Side-chain swaps in a nanobody against a bacterial nucleotidyltransferase domain

A protein surface that mixes oily side chains with polar groups poses a problem of fit: a binder must cover the former closely without leaving the latter cut off from both water and hydrogen-bond partners. Such a surface was the site here, on a bacterial polymerase beta nucleotidyltransferase domain-containing protein, and the binder was a nanobody (VHH). All structures and all changes in binding came from computation, and none was checked by experiment.

Target sequence: MKNKDRINSVSQLSVPIFKRNGVTYAAIFGSFVRSEEKIESDIDFLLEYNEGVSIFDVIGLKRELEEALGRKVDLVSLKYLNRNIRQRVLKEQVRIL

Starting nanobody: QVQLVESGGGLVQPGGSLRLSCAASGFTNDNYIMAWFRQAPGKEREGVSWLLLPDGRTTYVDSVKDRFTISRHNANNTVYLQMNMLKPEDTAIYYCAALSLAYLSLSAEHVNYWGQGTQVTVSS

Co-folded model of the target and the binder:
Amino acid sequence: MKNKDRINSVSQLSVPIFKRNGVTYAAIFGSFVRSEEKIESDIDFLLEYNEGVSIFDVIGLKRELEEALGRKVDLVSLKYLNRNIRQRVLKEQVRIL
Amino acid sequence: QVQLVESGGGLVQPGGSLRLSCAASGFTNDNYIMAWFRQAPGKEREGVSWLLLPDGRTTYVDSVKDRFTISRHNANNTVYLQMNMLKPEDTAIYYCAALSLAYLSLSAEHVNYWGQGTQVTVSS
């Protein structure tokens, strides 16, 4: 399966979940987009959400995504992303929302 | 370096109250969730209460909702856990914790800094 097809499959399953939970920006990064992931590897998502949405509301999203995708996920905040890895993450990311 | 020091634990009767304190130092910004976790004998650490430093919002596990209140004092970087209507099942070591907002998680495995813990015992 080509990298584009893997990303499109994740996007189709995850984007509706993101939208109904107030996520306004979503991208995949890390080993999944570098084609370095193993079958058990986490999928890393970079997120931003509407001003009125609480981080506590977004945290429940992890379980919903894992159920839909059948894999562990990590959710990372674009707003609070560590400065020393920010440039690498933004360069490698594949935006899906 | 962030350091967290708990105090205020002790022995209390069922139905009683206790106030835990967490003196926090070394933060360079407010991009953290402050939290209280607890560990009962033979159990894993479980989260109890969380406070989002940038905006002050809070959340609780259902078992302590309406009995426990997390708050903070801005002037001295102290976070509190007011525990009312205490039950024997609240007996545990209580830990102050800080989690980075970069990872959207409330679980113990994503805690960046732990305090040393303070014992709370609820017994007749």

Residues were numbered sequentially along each chain, not by an antibody scheme. On the target, the site took in helical residues I55, F56, V58 and I59, a strand including D74 to S77, and loop residues S54, Y80, L81, N82 and I85. The nanobody's CDR3 lay along the strand, its CDR2 faced the helix, and its CDR1 reached the loop. Each design made one swap in the running best, initially the starting nanobody, and was compared with it.

1. N31Y, in CDR1, was expected to hurt binding greatly. The asparagine had rested against target Y80, whereas the tyrosine variant could not be placed reliably on the target. Neighbouring aromatic rings can stack well, but this position may have lacked room for one.

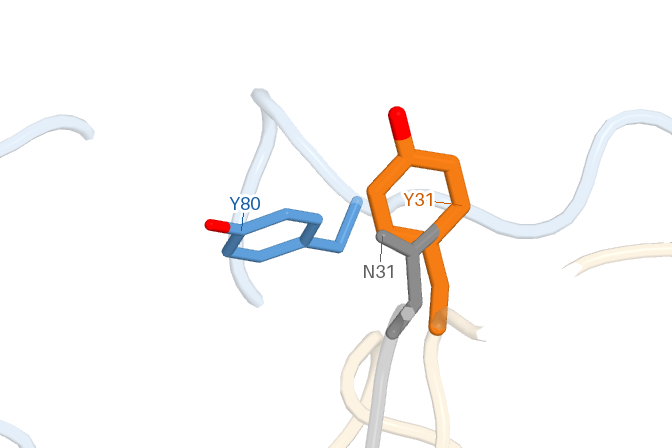
N31Y near target Y80, with the old side chain gray, the new one orange and target residues blue. Each close-up shows one of several predicted models, with close polar atoms joined by dashes; the description keeps to bonds found in a majority of the models.

2. R57L, in CDR2, gave what was expected to be a much weaker binder. The arginine had lain against target S54, and with leucine the predicted complex became uncertain. A long, flexible side chain with a charged tip plausibly suited this polar spot better than a shorter, oily one.

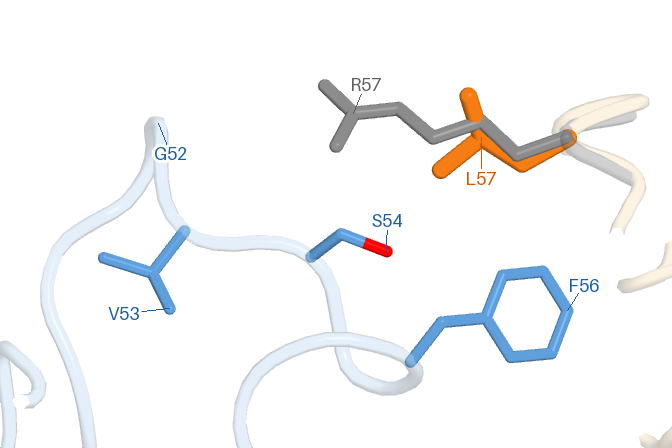
R57L overlaid on the earlier pose, with target G52, V53, S54 and F56.

3. With L104S, in CDR3, binding was expected to suffer badly. The leucine had nestled against target I55, L75 and S77 while its backbone hydrogen-bonded to that of L75. No dependable arrangement emerged for serine. It kept the same backbone groups, so the likely loss was the nonpolar bulk lying between helix and strand.

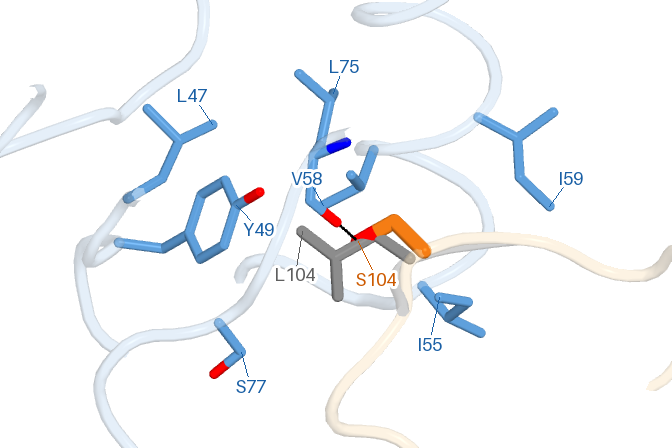
L104S among target I55, V58, I59, L75 and S77.

4. L104D was also expected to hurt severely, and its placement was likewise doubtful. Aspartate is nearer to leucine in shape, but it would bring a carboxylate up to target I55 and L75, whose side chains cannot replace the water a charge gives up. Both swaps suggested that this position needed a hydrophobic residue.

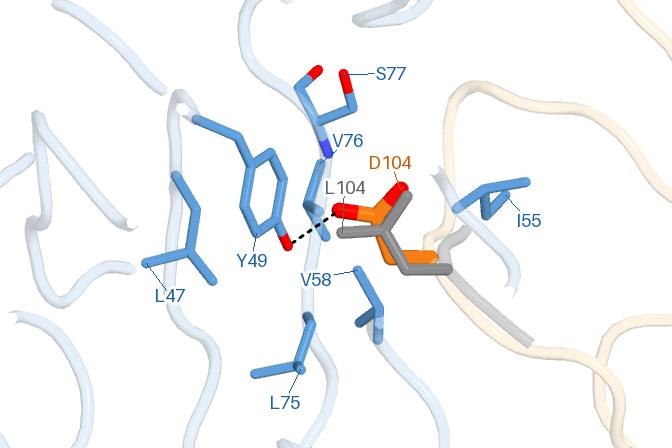
L104D among target I55, V58, L75, V76 and S77.

5. The CDR2 swap T58L was expected to weaken binding sharply. The threonine had only grazed target F56, yet the leucine variant had no trustworthy predicted position. So marginal a contact did not explain the size of the effect.

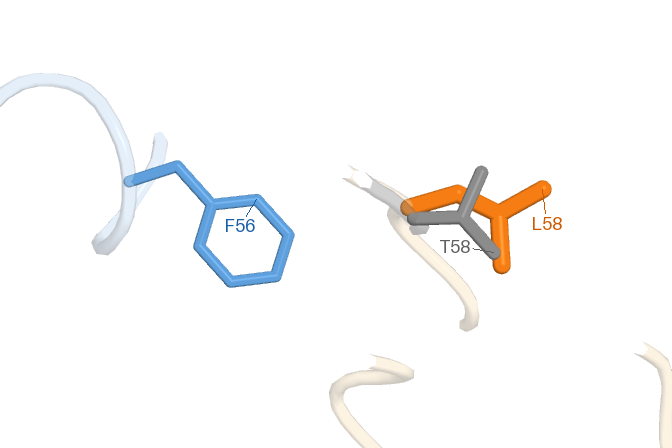
T58L overlaid on the earlier pose, near target F56.

6. A102S, in CDR3, was expected to make a far weaker binder. The alanine had formed a backbone-to-backbone hydrogen bond with target S77, and with serine the complex could not be modelled with confidence. The swap added only a hydroxyl, which may have been poorly accommodated in largely nonpolar surroundings.

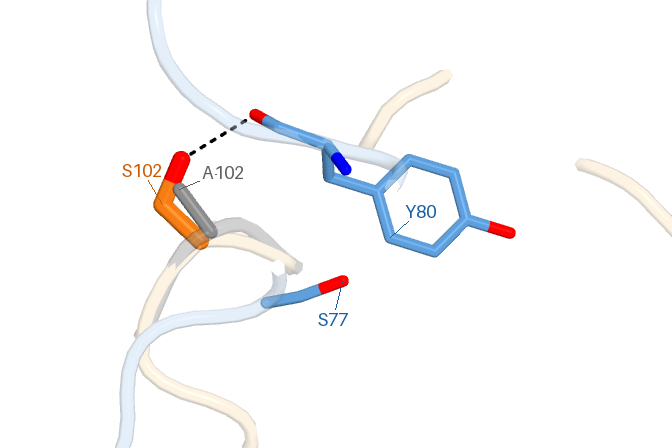
A102S beside target S77 and Y80.

7. Y103M, at the next CDR3 position, was expected to hurt. The tyrosine had leaned on target V76, whereas the methionine met Y80, with the nanobody sitting differently on the target. The broad, rigid tyrosine may have helped to set CDR3 along the strand in a way that a flexible chain could not.

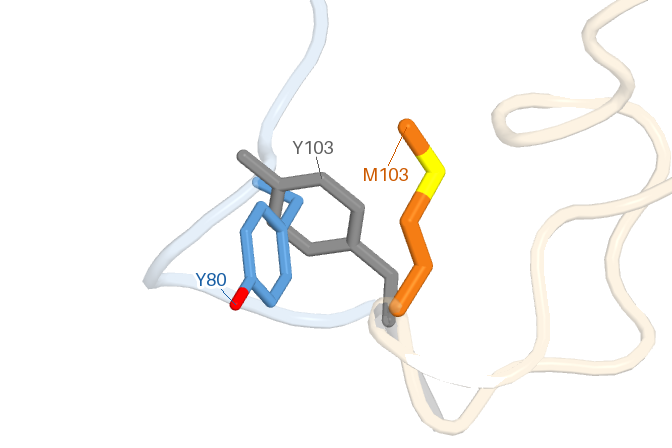
Y103M near target Y80, with the old binder overlaid on the new pose.

8. A102M was expected to help, and this design became the running best. Methionine retained alanine's backbone hydrogen bond with target S77 and added side-chain contacts with Y80, L81, N82 and I85. Being long, unbranched and nonpolar, it could probably mould itself to a loop surface that alanine was too short to reach. M102 was carried forward.

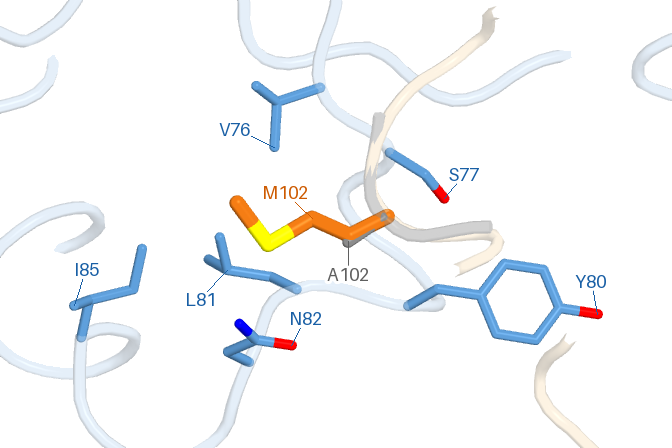
A102M with target V76, S77, Y80, L81, N82 and I85.

9. T58L, now made alongside M102, was again expected to hurt greatly. Where threonine had brushed target F56, leucine once more left the binding arrangement unresolved. The added contacts in CDR3 did not offset this swap, and its cause remained unclear.

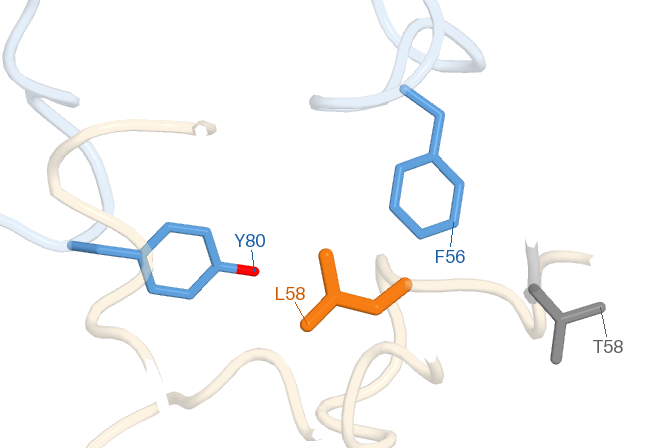
T58L overlaid on the earlier pose, with target F56 and Y80.

10. M102W yielded a design expected to be a much weaker binder. Methionine had fitted against the target loop from Y80 to I85 while bonding to the S77 backbone, but the tryptophan variant found no convincing fit. Its rigid double ring was probably too large for the space, however hydrophobic it was.

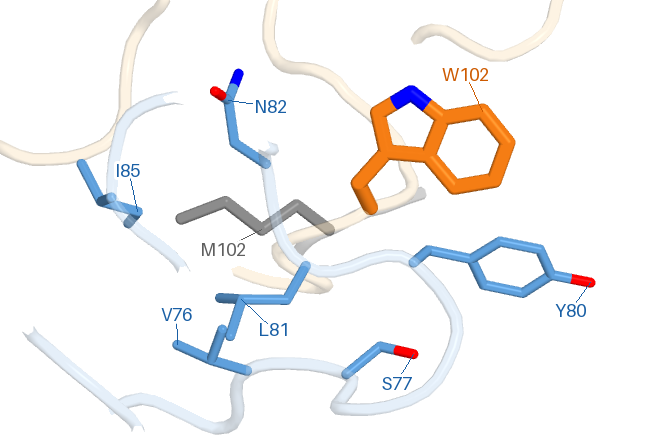
M102W with target V76, S77, Y80, L81, N82 and I85.

11. The CDR3 swap L101M was expected to hurt considerably. Both side chains touched target Y80, and the differences lay elsewhere. Binder W50 came away from target F56, and binder L104 lost both its packing and its backbone hydrogen bond with target L75. The branched leucine may have braced CDR3 in a shape that methionine did not maintain.

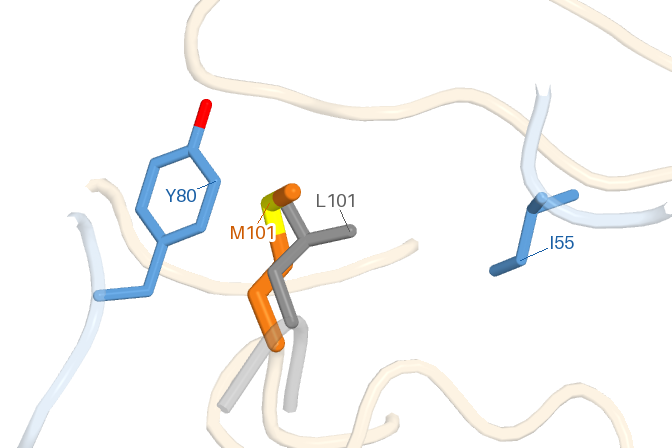
L101M with target I55 and Y80.

12. M102Y was expected to give a weaker binder. Tyrosine preserved the backbone bond to target S77 and the contacts with L81, N82 and I85, but touched V76 in place of Y80. Binder Y103 also gained a contact with target D74. A single ring thus seemed to fit, though probably less snugly than methionine, so additional contacts did not guarantee a better prediction.

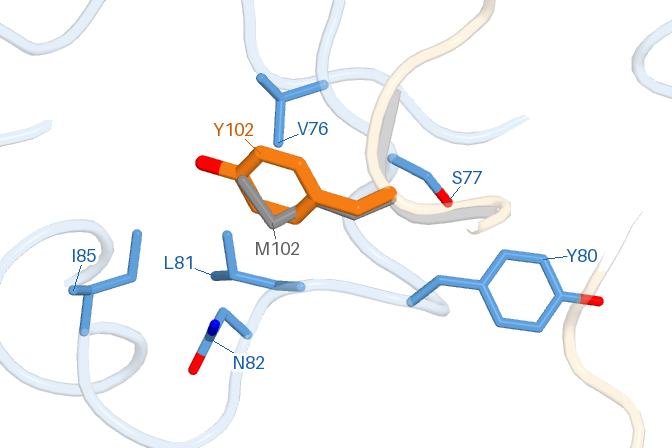
M102Y with target V76, S77, Y80, L81, N82 and I85.

13. For R57F, the expected result was far weaker binding. In the running best, the arginine touched target S54 and F56 and formed a salt bridge with target D57, and phenylalanine kept only the F56 contact. Binder W50 left F56, while binder L104 exchanged target I55 for V58 and lost its backbone bond to L75. Binder H110 gained a hydrogen bond to target D74, but binder E109 came near the same acid, pairing like charges. As with leucine, an oily residue appeared to be a poor substitute for arginine at this polar edge.

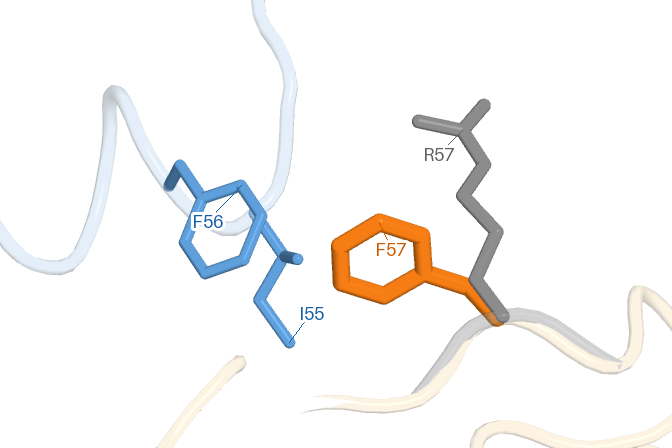
R57F near target I55 and F56, with the old binder overlaid on the new pose.

14. L52V, in CDR2, was expected to produce a stronger binder and was carried forward with M102 as the running best. Leucine had touched target I55 and F56, and the shorter valine touched only F56. Binder W50 lost its contact with F56, while binder L104 gained one with target V76. Trimming the side chain may have let CDR3 settle more closely on the strand, although the contacts alone did not establish this.

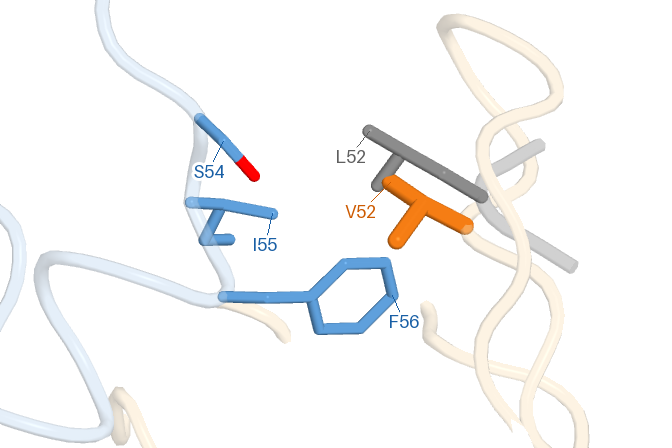
L52V with target S54, I55 and F56.

15. T58N was expected to make no real difference, and threonine was retained. Asparagine, like threonine, lay only at the fringe of target F56. Set beside the leucine results, this suggested that the position preferred a small polar residue, perhaps for the sake of the nanobody's own structure.

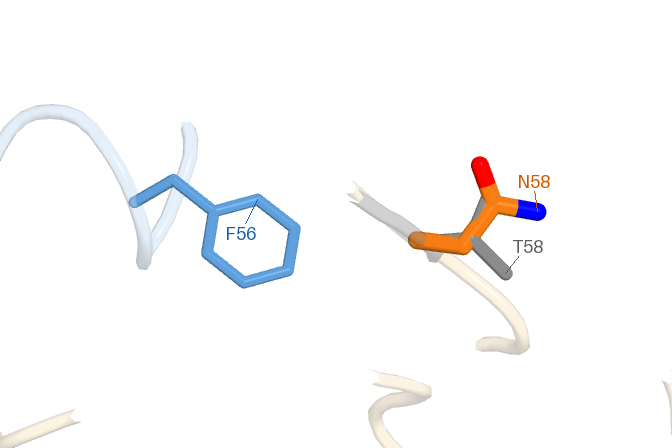
T58N near target F56.

16. I33P, in CDR1, was expected to be very damaging to binding. Isoleucine had made only glancing contact with target I59, and the proline variant could not be positioned with any certainty. Proline removes a backbone NH and restricts the chain, so a distortion of the nanobody seemed a likelier cause than the loss of that contact.

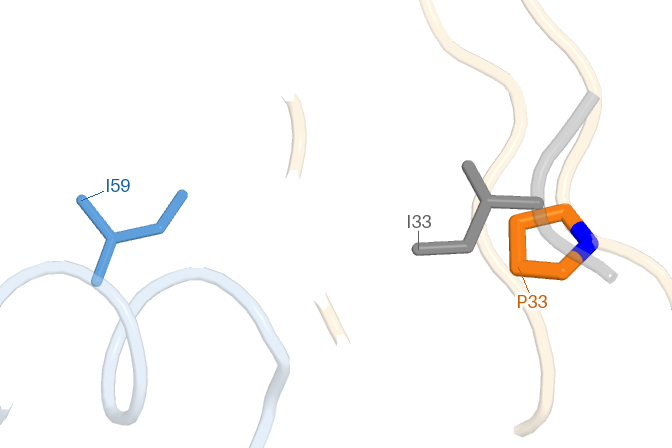
I33P near target I59.

17. Y103H was expected to hurt a great deal. Histidine gave up tyrosine's contact with target V76 and instead hydrogen-bonded to D74. Binder L104 lost its packing and backbone bond with target L75 and met target Y49 and V58. Binder V52 left target F56, and binder I33 reached target I55. The new polar bond apparently did not make up for this rearrangement. As with methionine, leaving V76 accompanied a poorer prediction.

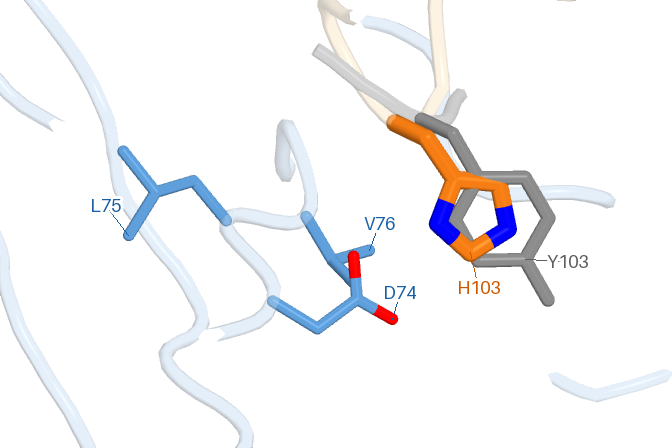
Y103H with target D74, L75 and V76.

18. With P54F, in CDR2, the nanobody was expected to be a far weaker binder. Proline had skimmed target Y80, and phenylalanine only skimmed I55 and Y80 as the whole nanobody shifted. Binder L101 gained target I55 and binder L104 gained Y49, but L104 lost its packing and backbone bond with L75, and binder R57 left target S54. Proline may have held a turn that the bulkier, less constrained residue disturbed.

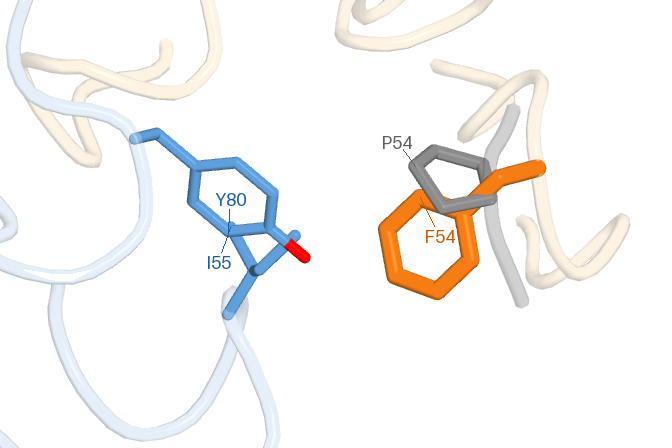
P54F with target I55 and Y80.

The best design overall was L52V/A102M, from design 14. It was expected to be a much stronger binder than the starting nanobody, and its interface was predicted with confidence.

Final nanobody: QVQLVESGGGLVQPGGSLRLSCAASGFTNDNYIMAWFRQAPGKEREGVSWLVLPDGRTTYVDSVKDRFTISRHNANNTVYLQMNMLKPEDTAIYYCAALSLMYLSLSAEHVNYWGQGTQVTVSS

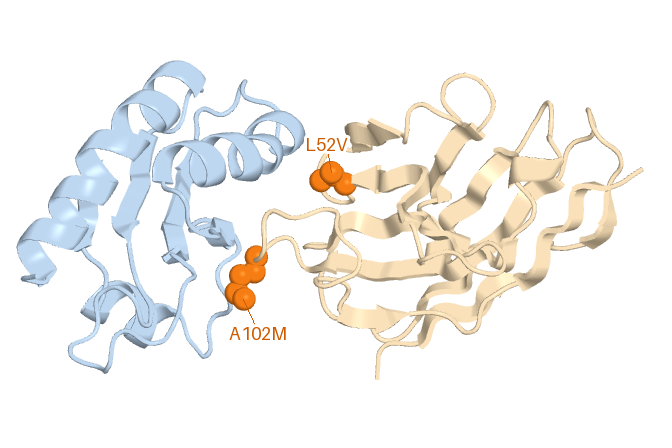
The whole final complex, with the target pale blue, the binder pale orange and the side chains that differ from the start as orange spheres.

The predictions favored a CDR3 held along the target's strand by backbone hydrogen bonds, from binder 102 to target S77 and from binder 104 to target L75. Every design seen to lose the L75 bond was expected to bind far more weakly. The accompanying side chains were leucine at 104 against target I55, L75, V76 and S77, tyrosine at 103 against V76, and a long, flexible, nonpolar methionine at 102 against Y80, L81, N82 and I85. Around this core, binder N31 and L101 met target Y80, while binder V52, T59 and the unvaried L106 covered target F56, with L106 also reaching I59. Valine was preferred to leucine at binder 52, and arginine to oily residues at binder 57, beside target S54 and F56.

The predictions disfavored small polar or acidic residues at binder 104, serine or aromatic rings at 102, methionine or histidine at 103, methionine at 101 and tyrosine at 31. They also argued against leucine at 58, proline at 33 and phenylalanine in place of proline at 54, although those positions scarcely met the target. On this site they favored nonpolar side chains sized to the available space, with the backbone pairing left undisturbed.